# A minibinder for a streptococcal cyclophilin-like domain

Target, from a Streptococcus cyclophilin-like domain-containing protein: MIQAIINNQTFEVELNNSQAAQEFVALLPLTVIMEDVNGNEKYKHLETHFTVDNQPAEQIRAGDLKLWSGNGLALFYKDFFSSYTYTDLGRILDTERLTSTLGTGSLSVTFTGLDEL

Starting binder, 67 residues: FNMTREELREELKEVLAMLKEAQEALEAYLEENGEDEENPSEEEIVLEYRVASLFQQAVALIKRLAQ

The binder meets the target mainly through its second helix. Binder Tyr49 sits against a patch of strands formed by target Val37, Glu41, Tyr43, Trp68 and Tyr86. Further along, binder Gln56, Ala60 and Arg64 follow the target loop that runs from Asp79 to Tyr84, which the binder's N-terminus also touches.

Every structure and effect on binding here is computed, so each is a plausible estimate and not a measurement. Each trial mutates the template, meaning the best design so far.

## The strand patch and the neighbouring loop

Q: Trial 1. Y49H would impair recognition of the target. True?

A: Not true; recognition is predicted to improve. Histidine keeps the tyrosine's packing against target Val37, Glu41, Tyr43 and Trp68 and its hydrogen bond to Glu41, but gives up Tyr86. The smaller polar ring may fit more comfortably, though the contacts do not clearly explain the gain. Y49H enters the template.

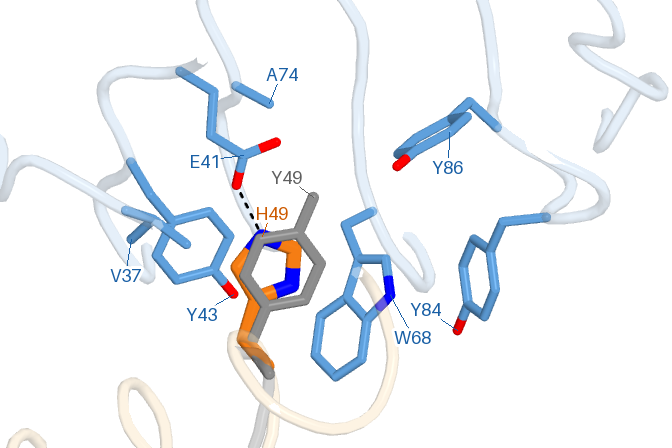
Y49H, with the old side chain gray, the new one orange, and target residues including Glu41, Trp68 and Tyr86 blue. Each close-up shows one of several predicted models, with close polar atoms joined by dashes; a bond that most other predictions lack is treated as absent in the text.

Q: Trial 2. Would Q56M be a step backward for this binder?

A: No, the prediction is more like standing still. Both side chains lie against target Ser83 and Tyr84, and the hydrogen bond to Ser83 joins two backbones, so it needs no side-chain amide. The template keeps Gln56.

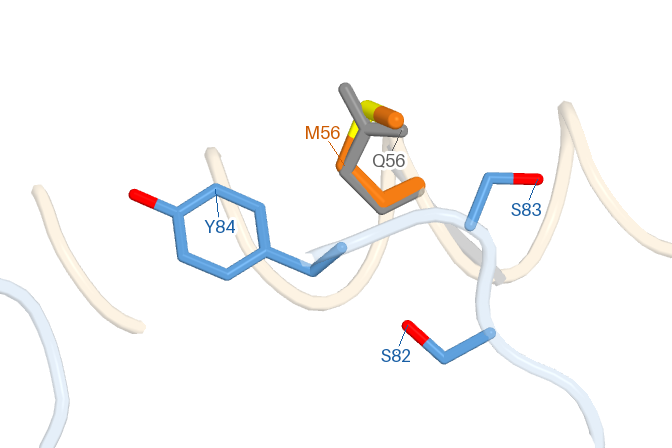
Q56M beside target Ser82, Ser83 and Tyr84.

Q: Trial 3. Would L8A+H49R+A60L tighten or loosen the grip on the target?

A: Loosen it greatly, by prediction. No reliable bound arrangement emerges. In the template, Leu8 of the first helix touches target Phe81, His49 bonds to target Glu41, and Ala60 nestles against the target loop. Lost packing or crowding by larger side chains could be responsible, but the three effects cannot be separated.

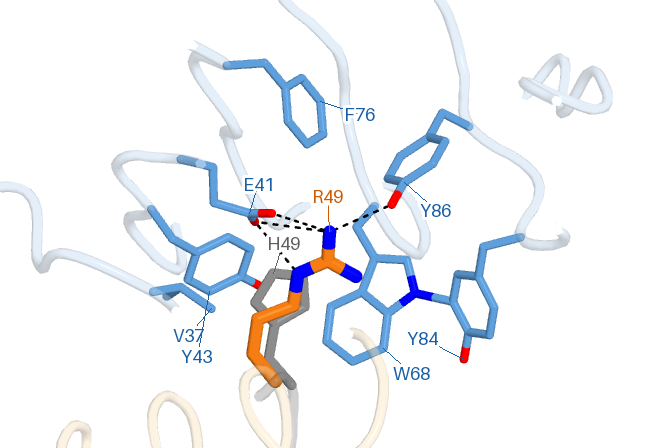
H49R among target Val37, Glu41, Tyr43 and Trp68.

Q: Trial 4. After R50P+L54F+Q56L, does the binder bind the target more or less avidly?

A: Far less avidly, the prediction suggests, and its placement becomes uncertain. Template Arg50 makes a backbone hydrogen bond with target Asn38, which binder Leu54 also touches, while binder Gln56 meets the target loop. Proline within a helix is a natural suspect, but it is not tested alone.

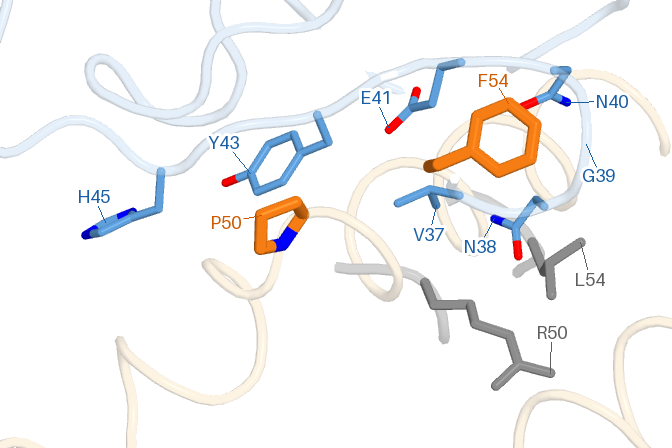
R50P and L54F overlaid on the template's pose, near target Val37, Asn38 and Tyr43.

Q: Trial 5. Is H49F expected to be affinity-enhancing or affinity-reducing?

A: Expected to be strongly reducing. Phenylalanine touches the same target residues as histidine but cannot hydrogen-bond to Glu41, and binder Arg50 loses its hold on target Val37 and Asn38. Covering a carboxylate without offering it a partner is probably costly.

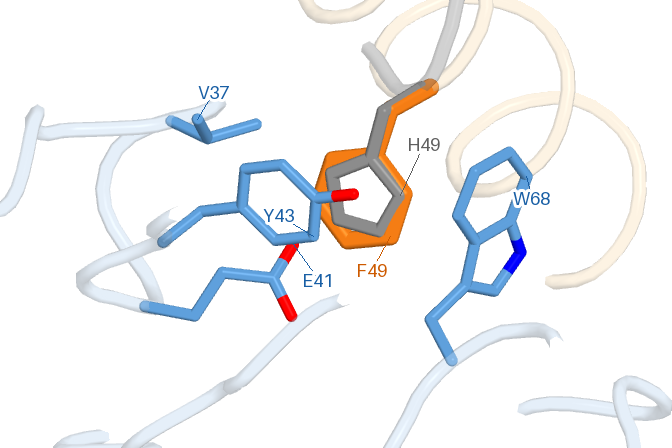
H49F against target Val37, Glu41, Tyr43 and Trp68.

## The binder's ends and the middle of its second helix

Q: Trial 6. F1R would impair recognition of the target. True?

A: Not true; predicted recognition stays steady. Binder Phe1 rests on target Gln59 to Arg61 and Asp79 to Phe81, whereas arginine only grazes Gln59 and Phe81. This packing seems to contribute little, perhaps because a chain end is mobile. The template is unchanged.

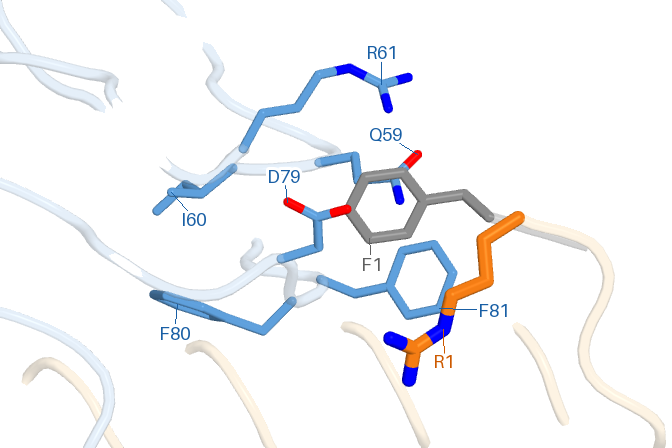
F1R near target Gln59, Arg61, Asp79 and Phe81.

Q: Trial 7. Would F1M+H49Y+Q56M be a step backward?

A: No, modelled binding stays about where it is. Binder Met1 touches only target Gln59 and Phe81, binder Tyr49 again bonds to target Glu41 and Tyr86, and binder Met56 keeps the glutamine's contacts. Tyrosine trails histidine in trial 1, so the other mutations may compensate, but the contacts do not settle this. None is carried forward.

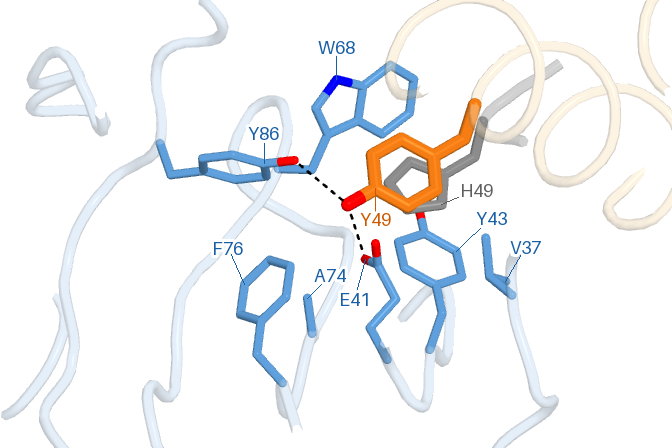
H49Y among target Glu41, Tyr43, Trp68 and Tyr86.

Q: Trial 8. Would H49L tighten or loosen the grip?

A: It is predicted to loosen it sharply. Leucine still meets target Val37, Tyr43 and Trp68, but both the packing and the hydrogen bond with Glu41 disappear. Hydrophobic contact alone appears insufficient for this partly polar patch.

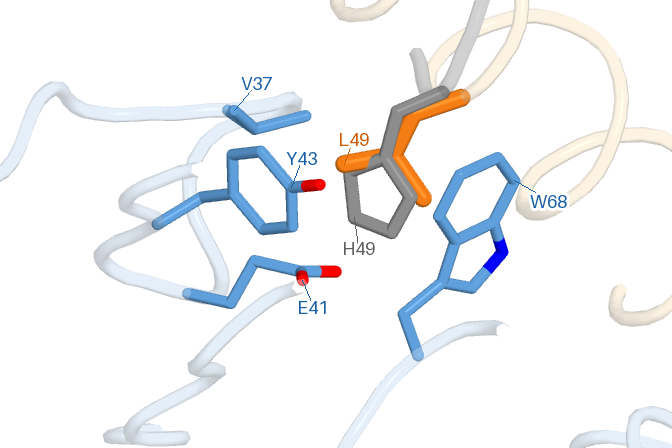
H49L facing target Val37, Glu41, Tyr43 and Trp68.

Q: Trial 9. After H49N, does the binder bind more or less avidly?

A: Much less avidly, as computed. With no dependable model of the complex, the new contacts are unknown. Asparagine can donate a hydrogen bond, but it may lack the reach and ring surface that let histidine engage target Glu41, Tyr43 and Trp68 together.

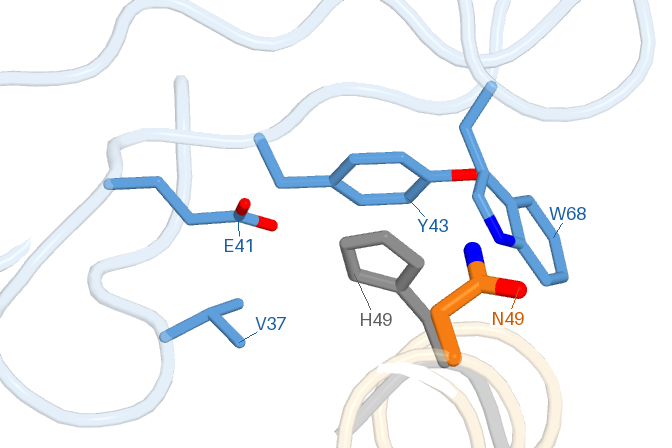
H49N overlaid on the template's pose, with target Val37, Glu41, Tyr43 and Trp68.

Q: Trial 10. Is R64H expected to enhance or reduce affinity?

A: Expected to do neither. Near the binder's C-terminus, histidine leans on target Phe81 just as arginine does. Both offer a flat group to an aromatic ring, which may explain the tie. The template keeps Arg64.

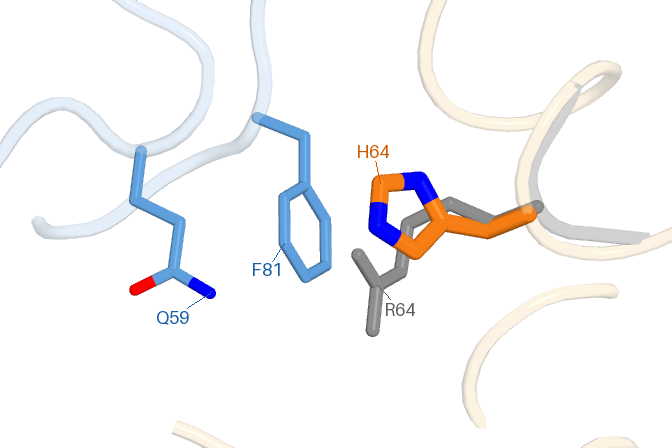
R64H beside target Gln59 and Phe81.

Q: Trial 11. F1I would impair recognition of the target. True?

A: Not true; recognition is predicted to hold level. Isoleucine retains target Gln59, Asp79, Phe80 and Phe81, drops Ile60 and Arg61, and adds a backbone hydrogen bond with Gln59. The binder's first position again looks permissive, and the template stays as it is.

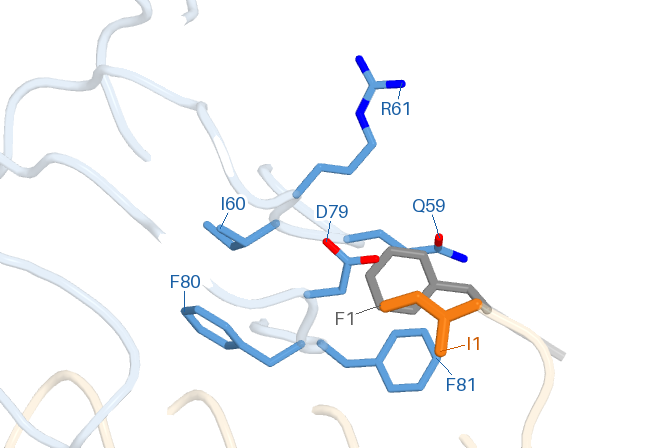
F1I near target Gln59, Asp79, Phe80 and Phe81.

Q: Trial 12. Would A52D be a step backward for this binder?

A: No, a predicted step forward. Binder Ala52, a helical turn from His49, hardly reaches target Trp68, while the longer aspartate settles against it. Elsewhere, binder Arg64 gains a salt bridge to target Glu58. The benefit may come from the added packing or a subtle reseating of the helix, since the new charge has no evident partner. A52D joins Y49H in the template.

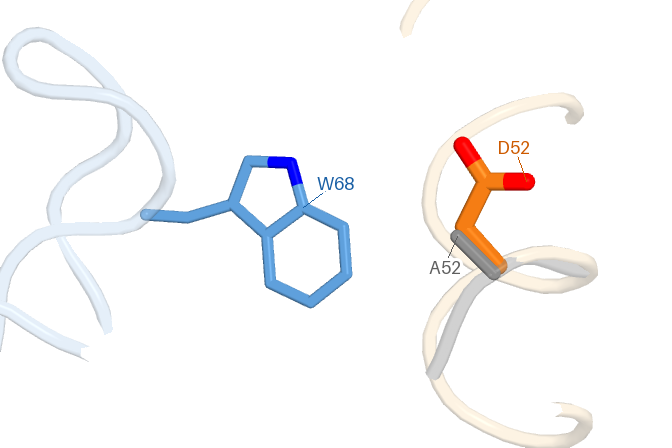
A52D next to target Trp68.

## Around target Phe81, Tyr84 and Glu41

Q: Trial 13. Would F1Q+H49R+R64K tighten or loosen the grip?

A: Loosen it severely, in the prediction, leaving no trustworthy placement. The mutations replace the binder's N-terminal ring and its partners for target Glu41 and Glu58. H49R also appears in trial 3, which casts suspicion on it without isolating it.

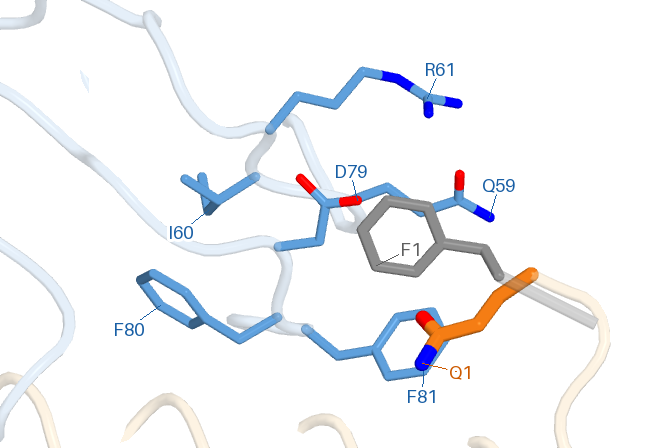
F1Q overlaid on the template's pose, near target Gln59, Asp79 and Phe81.

Q: Trial 14. After I45T+Q56L+R64V, does the binder bind more or less avidly?

A: Far less avidly, as modelled. Binder Thr45 still touches target His45, and binder Leu56 preserves the contacts with target Ser83 and Tyr84. Binder Val64 keeps target Phe81 but cannot pair with Glu58, and binder Met3 slips off target Phe81. The missing salt bridge may contribute, though any of the mutations could share the blame.

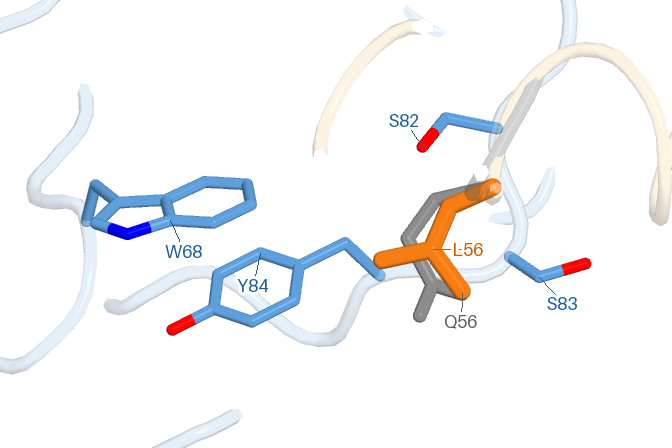
Q56L with target Trp68, Ser83 and Tyr84.

Q: Trial 15. With Asp52 now in the template, is H49F expected to be affinity-enhancing or affinity-reducing?

A: Expected to be heavily reducing, as before. The ring keeps its neighbours but lacks the hydrogen bond to target Glu41. Binder Asp52 also leaves target Trp68, and binder Arg64 parts from target Glu58, suggesting that His49 helps seat the whole helix.

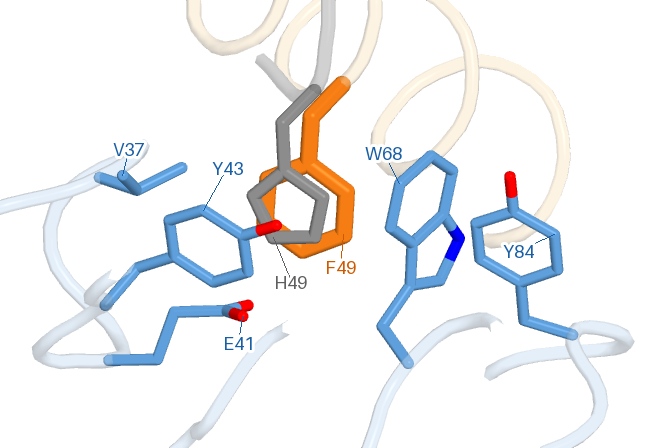
H49F amid target Glu41, Tyr43, Trp68 and Tyr84.

Q: Trial 16. M3R+Q56L+R64K would impair recognition of the target. True?

A: True, predicted recognition is badly impaired. Binder Arg3 and Lys64 still touch target Phe81, and binder Leu56 even reaches target Trp68. Yet lysine, despite its charge, does not keep the bridge to target Glu58, and binder Ala60 loses its backbone hydrogen bond with target Ser83. Trial 14 shares both Q56L and the broken bridge, so either could matter.

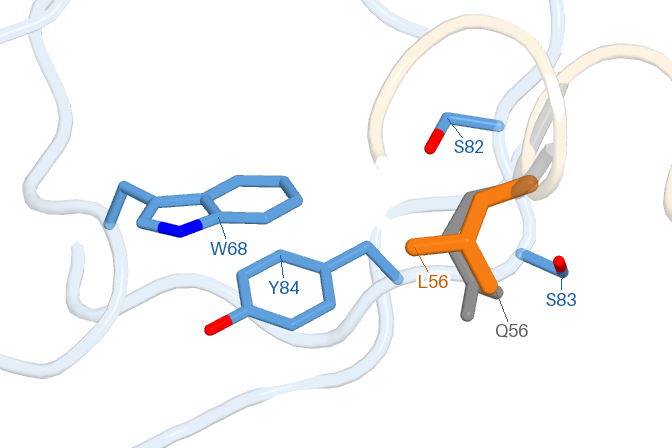
Q56L alongside target Trp68, Ser82, Ser83 and Tyr84.

Q: Trial 17. Would F1M+A25E+P40K be a step backward?

A: No, computed binding takes a step forward. Binder Met1 holds on to target Gln59, Asp79, Phe80 and Phe81, losing Arg61. Binder positions 25, in the first helix, and 40, in the connecting loop, make no lasting target contact before or after. The contacts do not explain the gain, which might arise within the binder's own fold. All three mutations enter the template.

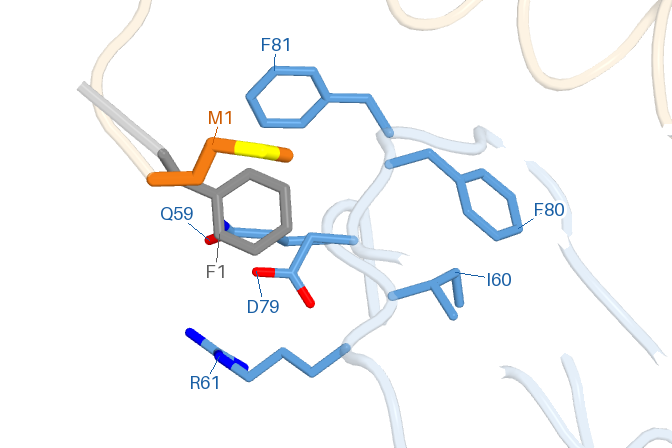
F1M near target Gln59, Asp79, Phe80 and Phe81.

Q: Trial 18. Would H49I tighten or loosen the grip?

A: It is expected to loosen it a great deal. Isoleucine keeps target Tyr43 and Trp68 but misses Val37 and Glu41, and the bridge from binder Arg64 to target Glu58 breaks. A branched, nonpolar side chain presumably cannot replace the polar ring. The template keeps His49.

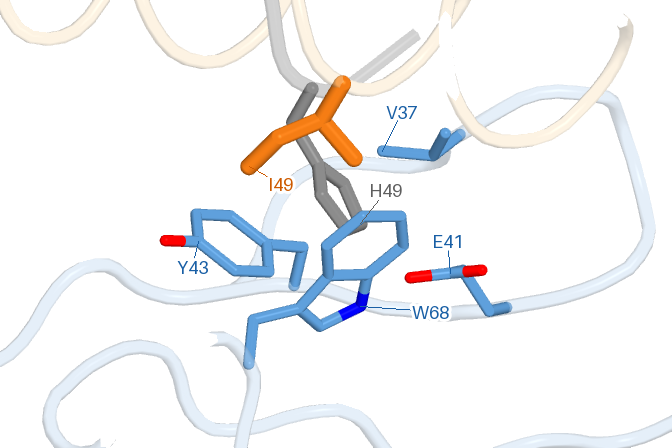
H49I facing target Val37, Glu41, Tyr43 and Trp68.

## The whole interface

The best design carries F1M+A25E+P40K+Y49H+A52D. It is predicted to bind far better than the starting binder, with a confidently modelled interface.

Final sequence: MNMTREELREELKEVLAMLKEAQEELEAYLEENGEDEENKSEEEIVLEHRVDSLFQQAVALIKRLAQ

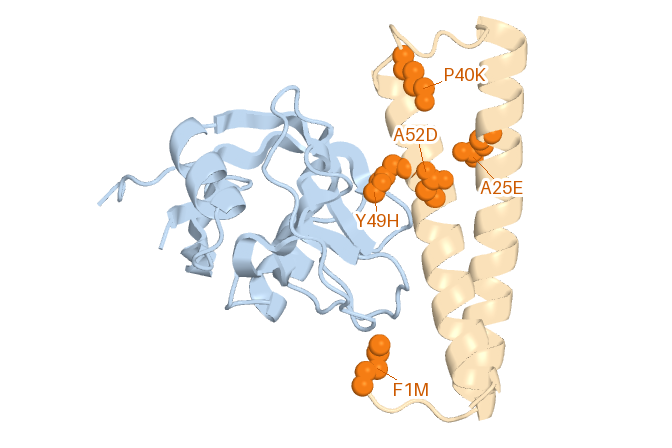
The final complex, with the target pale blue, the binder pale orange, and side chains that differ from the start as orange spheres.

Above all, the predictions favor a ring at binder position 49 that can hydrogen-bond to target Glu41 while lying against Val37, Tyr43 and Trp68. Histidine does best, and tyrosine is workable. Phenylalanine, leucine, isoleucine and asparagine each fare much worse, as do both combinations containing arginine.

They also favor aspartate over alanine at binder position 52, against target Trp68. In that setting, binder Arg64 looks worth keeping for its reach to target Glu58 and Phe81, although histidine does equally well before the bridge appears. The best design also retains backbone hydrogen bonds from binder Arg50 to target Asn38, and from binder Gln56 and the small Ala60 to target Ser83.

Binder position 1 accepts varied side chains, and position 56 tolerates methionine. Leucine at 56 or 60 and proline at 50 occur only in combinations with much weaker predicted binding, so they are sensible to avoid, though their individual costs remain unknown.